Covering a stretch of nonpolar helix is a problem of fit: a binder must shield the hydrocarbon side chains without crowding them, and must also accommodate the charged groups along their edges. The site considered here, on the group II intron-encoded protein LtrA from Polyangium sp. 15x6, is such a surface, rich in valine, leucine and isoleucine and bordered by arginines and acidic residues. The binder is a 73-residue miniprotein with three helices.

Target sequence: MVERGRGIPCIRDRVAQMAVLLVIGPIFEADMFPWQYGFRTGVDAKMALRRTHFGIADHGAREVIDADLSDYFNTIPHGDLMRCVARRIADSTVLHVVREWLNTPVVERSPNGERRTTAAKDQHRGTPQGGIISPLLANLYFRRFMLAWYMGGAAQRHRAEIVNYADDFVILCQPGHGEAAMETMRRLMVRLGLTLWFDWG

Starting binder sequence: NLKKLFEELIKQLEELLDELESSSSSSDSEEDKSIIRTGKKIVKKLKKKVKDGDDDESIKKIIREFLKVLRER

All structures and effects come from comparing computed models, and none has been measured. Each mutant is made from the best binder so far, called the current lead, and is judged against it.

## Mutant 1: L5→W

L5, in the binder's first helix, rests against target P26 and E29. Replacing it with tryptophan is predicted to be damaging. W5 keeps those partners and reaches target G25, but binder L9 loses target P26 and binder L13 loses target L22. The large ring may hold the rest of the helix away from the surface. The starting design remains the current lead.

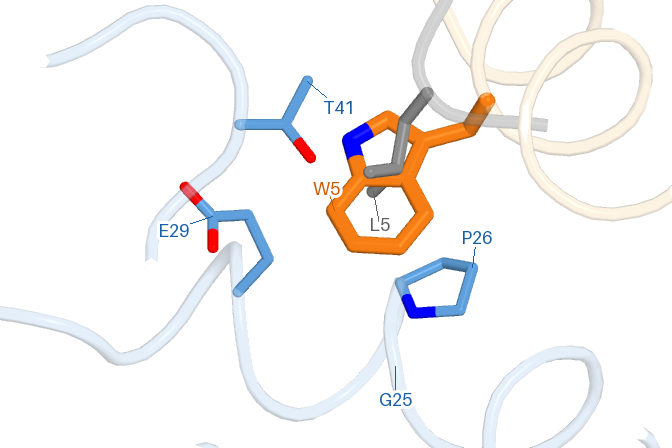
L5→W beside target G25, P26, E29 and T41, with the old side chain in gray, the new one in orange and target residues in blue. Dashes in these pictures mark polar contacts in a single prediction; some don't hold up in repeat predictions, and the text doesn't count them.

## Mutant 2: I63→W

In the third helix, binder I63 sits against target A19, L22 and V23. Tryptophan here is predicted to be severely damaging, and the mutant cannot be placed reliably on the target. The likely reason is that this nonpolar patch leaves too little room for an indole ring.

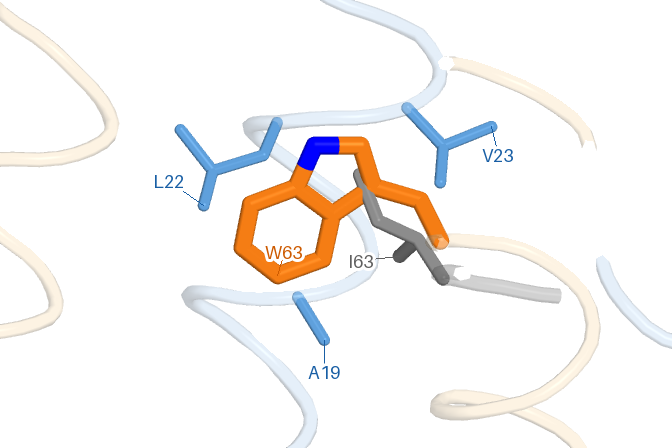
I63→W with target A19, L22 and V23.

## Mutant 3: Q12→Y

Binder Q12 lies along target M18 from the first helix. The change to tyrosine is predicted to be severely damaging, leaving no dependable model of the complex. A rigid ring may be unable to follow the methionine as a slender, flexible glutamine does.

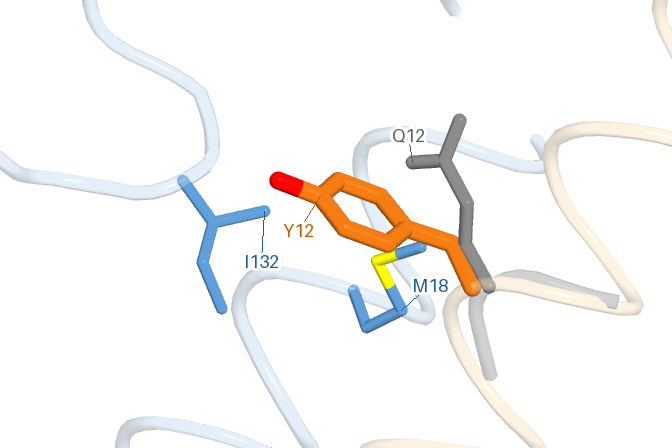
Q12→Y with target M18 and I132.

## Mutant 4: R64→Y

R64, in the binder's third helix, forms a salt bridge with target D91. Tyrosine in its place is predicted to be advantageous. Y64 lies against both D91 and V23 of the target; elsewhere, binder E31 settles against target R12, while binder R71 loses a hydrogen bond to target H96. Covering the edge of the nonpolar patch seems to be worth more than an ion pair that must compete with water. This mutant becomes the current lead.

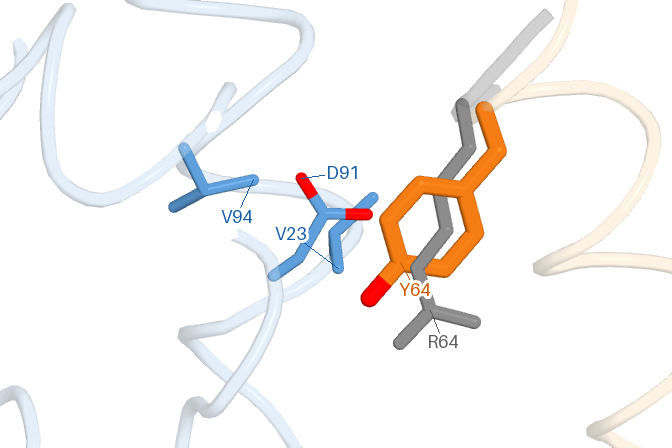
R64→Y with target V23, D91 and V94.

## Mutant 5: I63→A

Binder I63, whose starting partners are target A19, L22 and V23, is now shortened to alanine. This is predicted to be advantageous. A63 touches only target L22, and binder L9 and L13 give up some contacts, but binder K60 now meets target V23 and binder Y64 hydrogen-bonds to target D91. Taken with the tryptophan result, this suggests a tight space in which a small side chain lets the third helix seat better. The current lead now carries Y64 and A63.

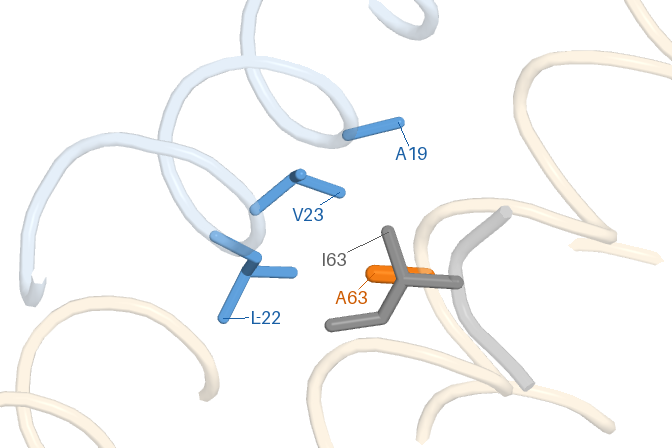
I63→A with target A19, L22 and V23.

## Mutant 6: E8→S and L20→Y

Both positions are in the first helix, where binder E8 grazes target T41 and binder L20 touches target I11. The pair is predicted to be tolerated, with no real change. S8 remains marginal, whereas Y20 keeps target I11 and adds a hydrogen bond to target R14. Binder L9 regains target M18, and binder E31 fits less closely against target R12. These gains and losses may cancel, and neither mutation is kept.

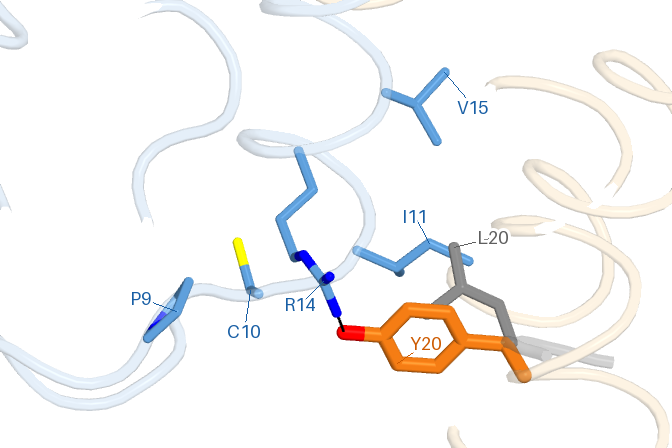
L20→Y with target P9, C10, I11, R14 and V15.

## Mutant 7: L9→A and L67→N

Binder L9 covers target L21 and L22 from the first helix, and binder L67 covers target A16 and V20 from the third. Together the mutations are predicted to be severely damaging, and no credible bound arrangement emerges. Alanine removes hydrocarbon, and asparagine brings an amide to a surface with little to hydrogen-bond to. Either could be responsible.

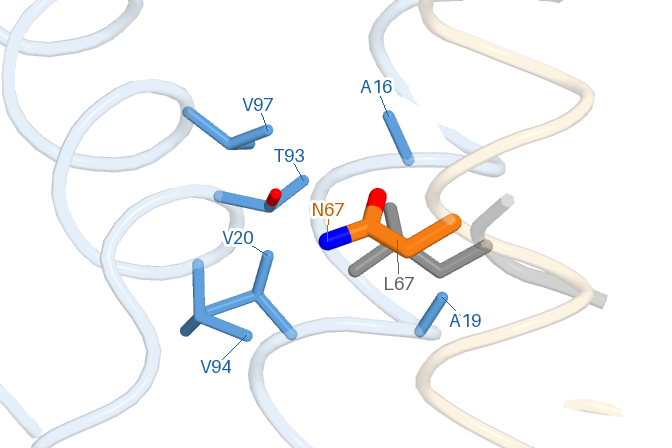
L67→N with target A16, A19, V20, T93, V94 and V97.

## Mutant 8: L13→F and D32→N

Binder L13 contacts target M18, and D32, in the binder's second helix, contacts target I11. The double mutant is predicted to be tolerated, on a par with the current lead. F13 spreads across target V15, M18 and L22, and N32 stays on target I11. However, binder L16 loses target V15 and binder K60 loses target V23, so contact appears to be redistributed without benefit. Neither mutation is carried forward.

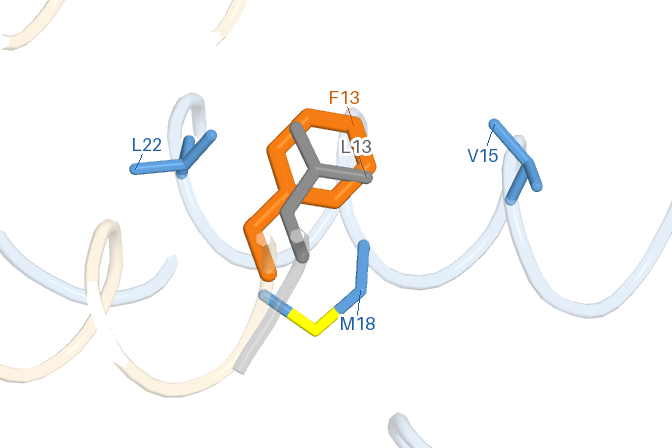
L13→F with target V15, M18 and L22.

## Mutant 9: L20→Y

The tyrosine substitution at binder L20, next to target I11, is now made alone. It is predicted to be tolerated but neutral, and is not kept. Y20 touches I11 as leucine does, without the hydrogen bond to target R14 seen in mutant 6. This end of the helix apparently has room for a ring but little use for one.

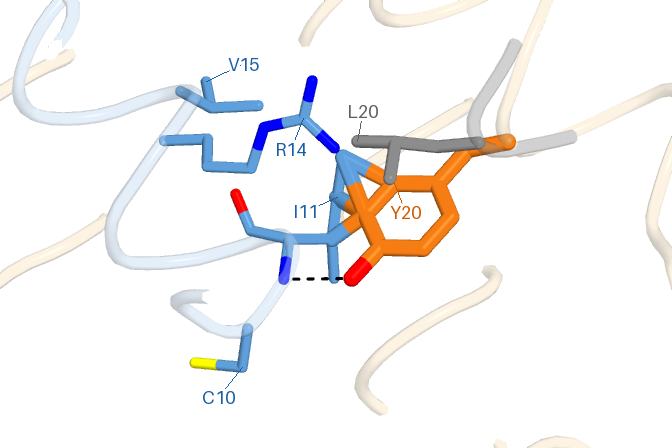
L20→Y with target C10, I11, R14 and V15.

## Mutant 10: G39→A

G39, in the binder's second helix, has no persistent contact with the target. Adding a methyl group is predicted to be severely damaging. A39 only brushes target V15, yet the interface rearranges: binder Q12 loses target M18 and binder L16 loses target V15, while binder I36 gains target I11 and binder F66 gains target A19. Although alanine usually suits helices better, glycine may allow a close fit here that even a methyl disturbs.

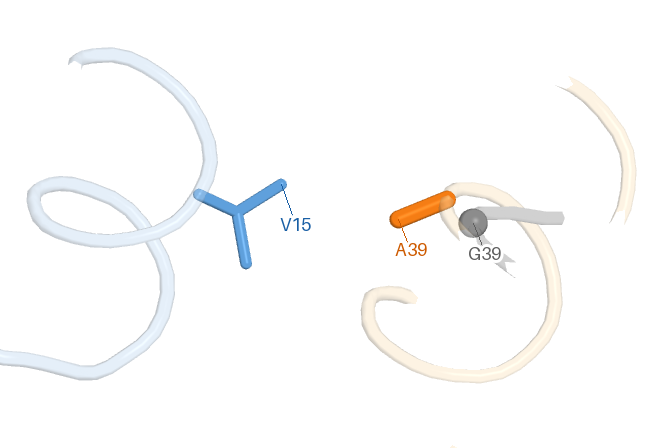
G39→A with target V15.

## Mutant 11: E8→D and K60→Q

Binder E8 is only just within reach of target T41, and binder K60, in the third helix, leans on target V23. This combination is predicted to be advantageous. D8 lies against target T41 and hydrogen-bonds to it, and Q60 keeps the contact with target V23 while hydrogen-bonding to its backbone. The shorter side chains may place their polar groups more precisely, though the gain cannot be assigned to either alone. Both join Y64 and A63 in the current lead.

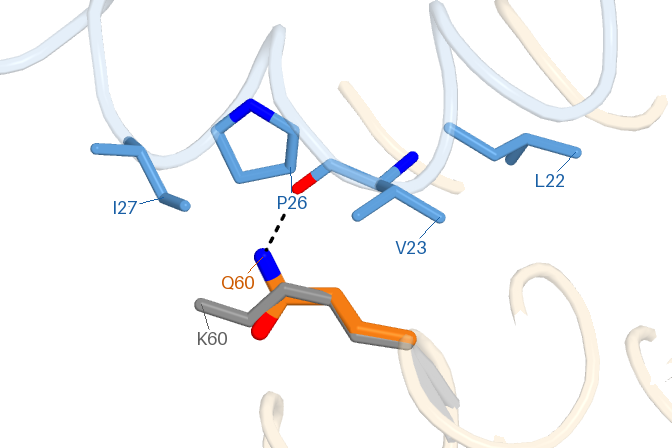
K60→Q with target L22, V23, P26 and I27.

## Mutant 12: I10→S

I10, in the binder's first helix, makes only glancing contact with target L22. Serine is predicted to be severely damaging. S10 is just as peripheral, but binder Q60 slips off target V23 and binder Y64 off target T93, while binder L46 reaches target L22 and binder F66 and L67 reach target A19. Such distant shifts suggest that isoleucine supports the binder's own core and keeps its helices aligned.

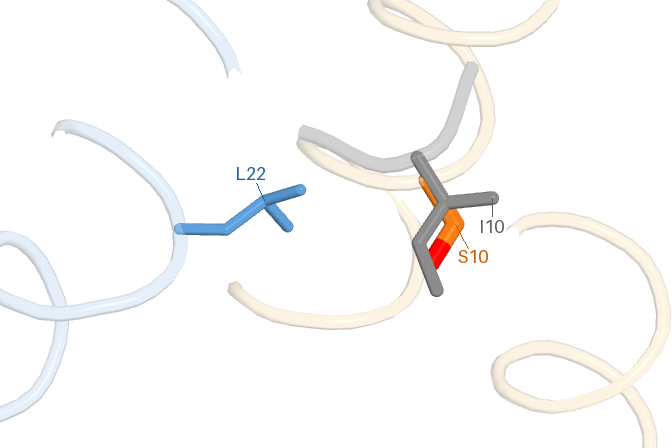
I10→S with target L22.

## Mutant 13: Q60→M and R71→F

Binder Q60 hydrogen-bonds to the backbone of target V23, and binder R71 touches target V97 and forms a salt bridge with target E100. Making both nonpolar is predicted to be tolerated, with no net effect. M60 covers target V23, P26 and I27, and F71 covers target R12, A16 and V97. The original polar links go, as do those from binder E31 and L70 to target R12. Added burial seems merely to offset these losses, and the current lead is unchanged.

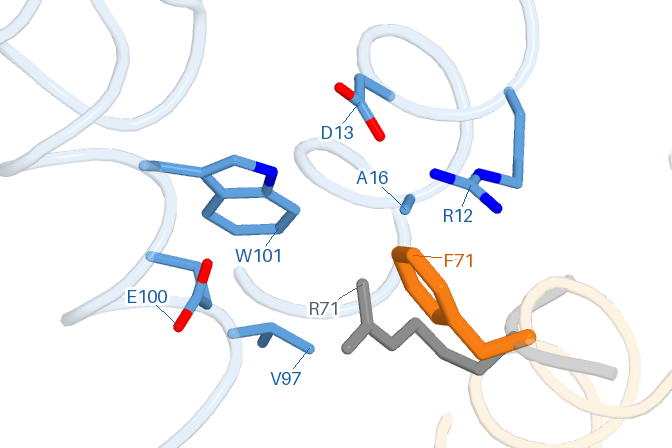
R71→F with target R12, D13, A16, V97, E100 and W101.

## Mutant 14: Q12→F

Binder Q12, against target M18, is replaced by phenylalanine. The mutation is predicted to be damaging. F12 still contacts M18 and binder R73 comes to rest on target R12, but binder D8, one turn from the ring, loses its hydrogen bond to target T41. Since tyrosine also fares badly, the aromatic ring itself is probably a poor fit.

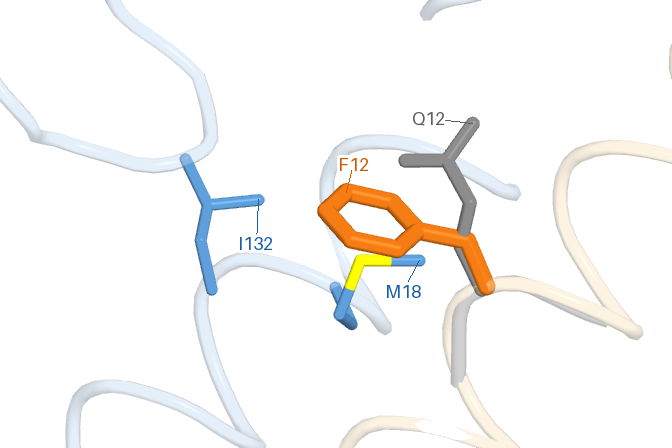
Q12→F with target M18 and I132.

## Mutant 15: F66→K

From the third helix, binder F66 covers target V15. Lysine at this position is predicted to be severely damaging, and the binder's position on the target becomes uncertain. The mutation probably both removes useful nonpolar bulk and puts a charge where it would be shielded from water without a partner.

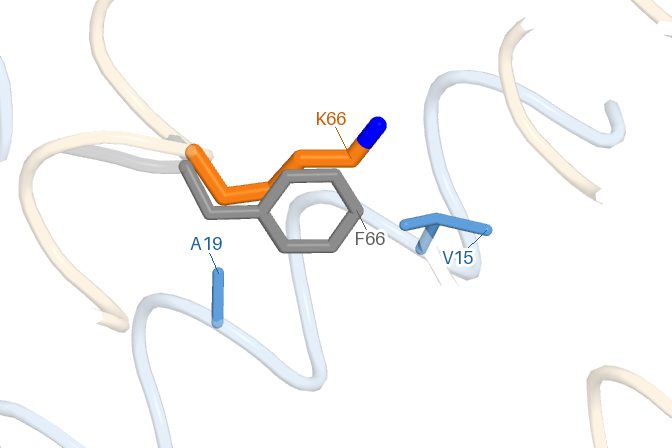
F66→K with target V15 and A19.

## Mutant 16: F6→M and L9→A

In the first helix, binder F6 meets target P26 and binder L9 meets target L21 and L22. Changing both is predicted to be severely damaging. M6 and A9 keep the same partners and binder K68 gains target T93, but binder Y64 loses that residue and binder D8 loses its hydrogen bond to target T41. Smaller side chains may fill the interface less well. L9→A is shared with mutant 7, which makes it a suspect, but it has not been tested alone.

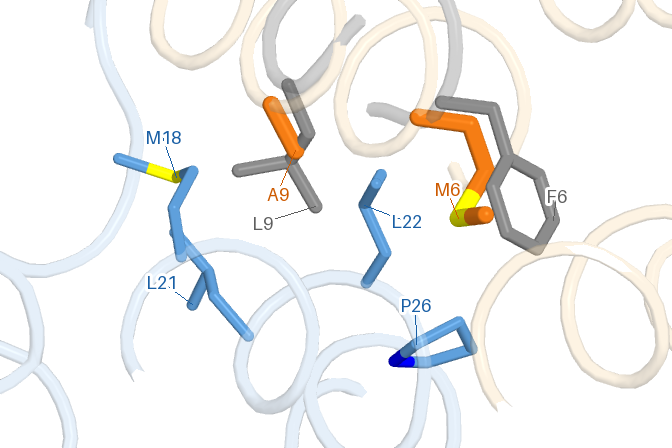
L9→A and F6→M with target M18, L21, L22 and P26.

## Mutant 17: Q60→R

Binder Q60 contacts target V23 and hydrogen-bonds to its backbone. Arginine is predicted to be tolerated, making little difference, and is not adopted. R60 lacks the hydrogen bond but stretches over target V23, P26 and I27, as methionine does. Broader contact can apparently stand in for the polar link.

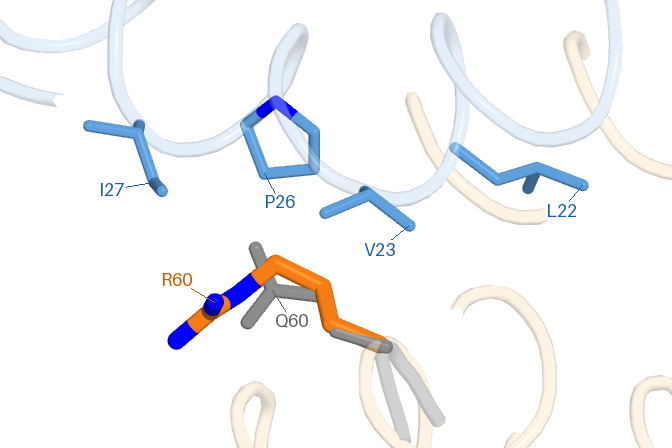
Q60→R with target L22, V23, P26 and I27.

## Mutant 18: I10→H and E72→R

Binder I10 skims target L22, and E72, in the binder's terminal loop, makes no lasting target contact. The mutant is predicted to be severely damaging and yields no trustworthy complex. Given the serine result, a polar residue disrupting the core at position 10 is the likelier cause, although the charge reversal cannot be excluded.

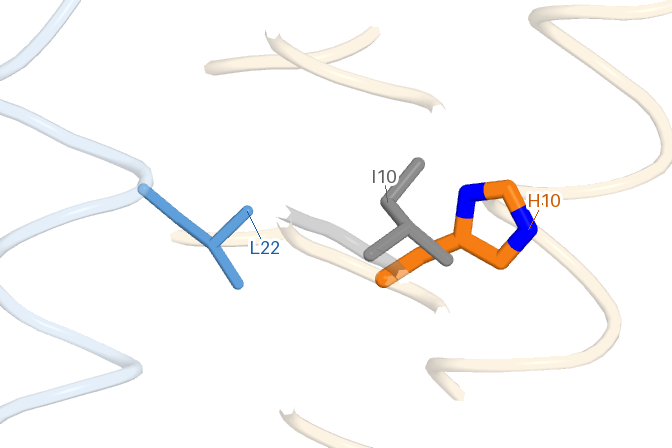
I10→H with target L22.

## What the target wants from a binder

The best design overall is mutant 11, which carries E8→D, K60→Q, I63→A and R64→Y. It has a confidently modelled interface and is predicted to be far better than the starting design.

Final binder sequence: NLKKLFEDLIKQLEELLDELESSSSSSDSEEDKSIIRTGKKIVKKLKKKVKDGDDDESIQKIAYEFLKVLRER

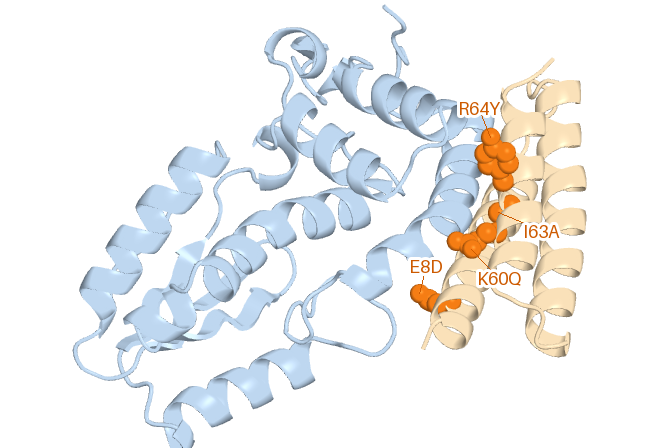
The whole final complex, with the target in pale blue, the binder in pale orange and side chains that differ from the start as orange spheres.

The predictions favor a closely fitted nonpolar face over the target helix running from I11 to P26. Binder L2, L5 and F6 surround target P26, binder L9 and L13 cover target M18, L21 and L22, and binder L16, I35, F66, L67 and L70 enclose target V15, A16 and V20. Within this face, the models prefer small residues at binder positions 39 and 63, glycine and alanine respectively, and they retain isoleucine at position 10, probably for the fold.

At the rim, the predictions favor binder Y64, which combines nonpolar contact with a hydrogen bond to target D91, and the pairing of binder D8 and Q60, which hydrogen-bond to target T41 and the V23 backbone. Salt bridges from binder E31 and R71 to target R12 and E100 complete the edge. Binder position 20 accepts leucine or tyrosine, and position 60 accepts several long side chains.

The models argue against tryptophan at binder positions 5 and 63, aromatic rings at 12, alanine at 39, polar residues at 10 and lysine at 66, and, less certainly, against trimming L9 or making L67 polar. Additional contacts are not expected to help if they displace those already in place.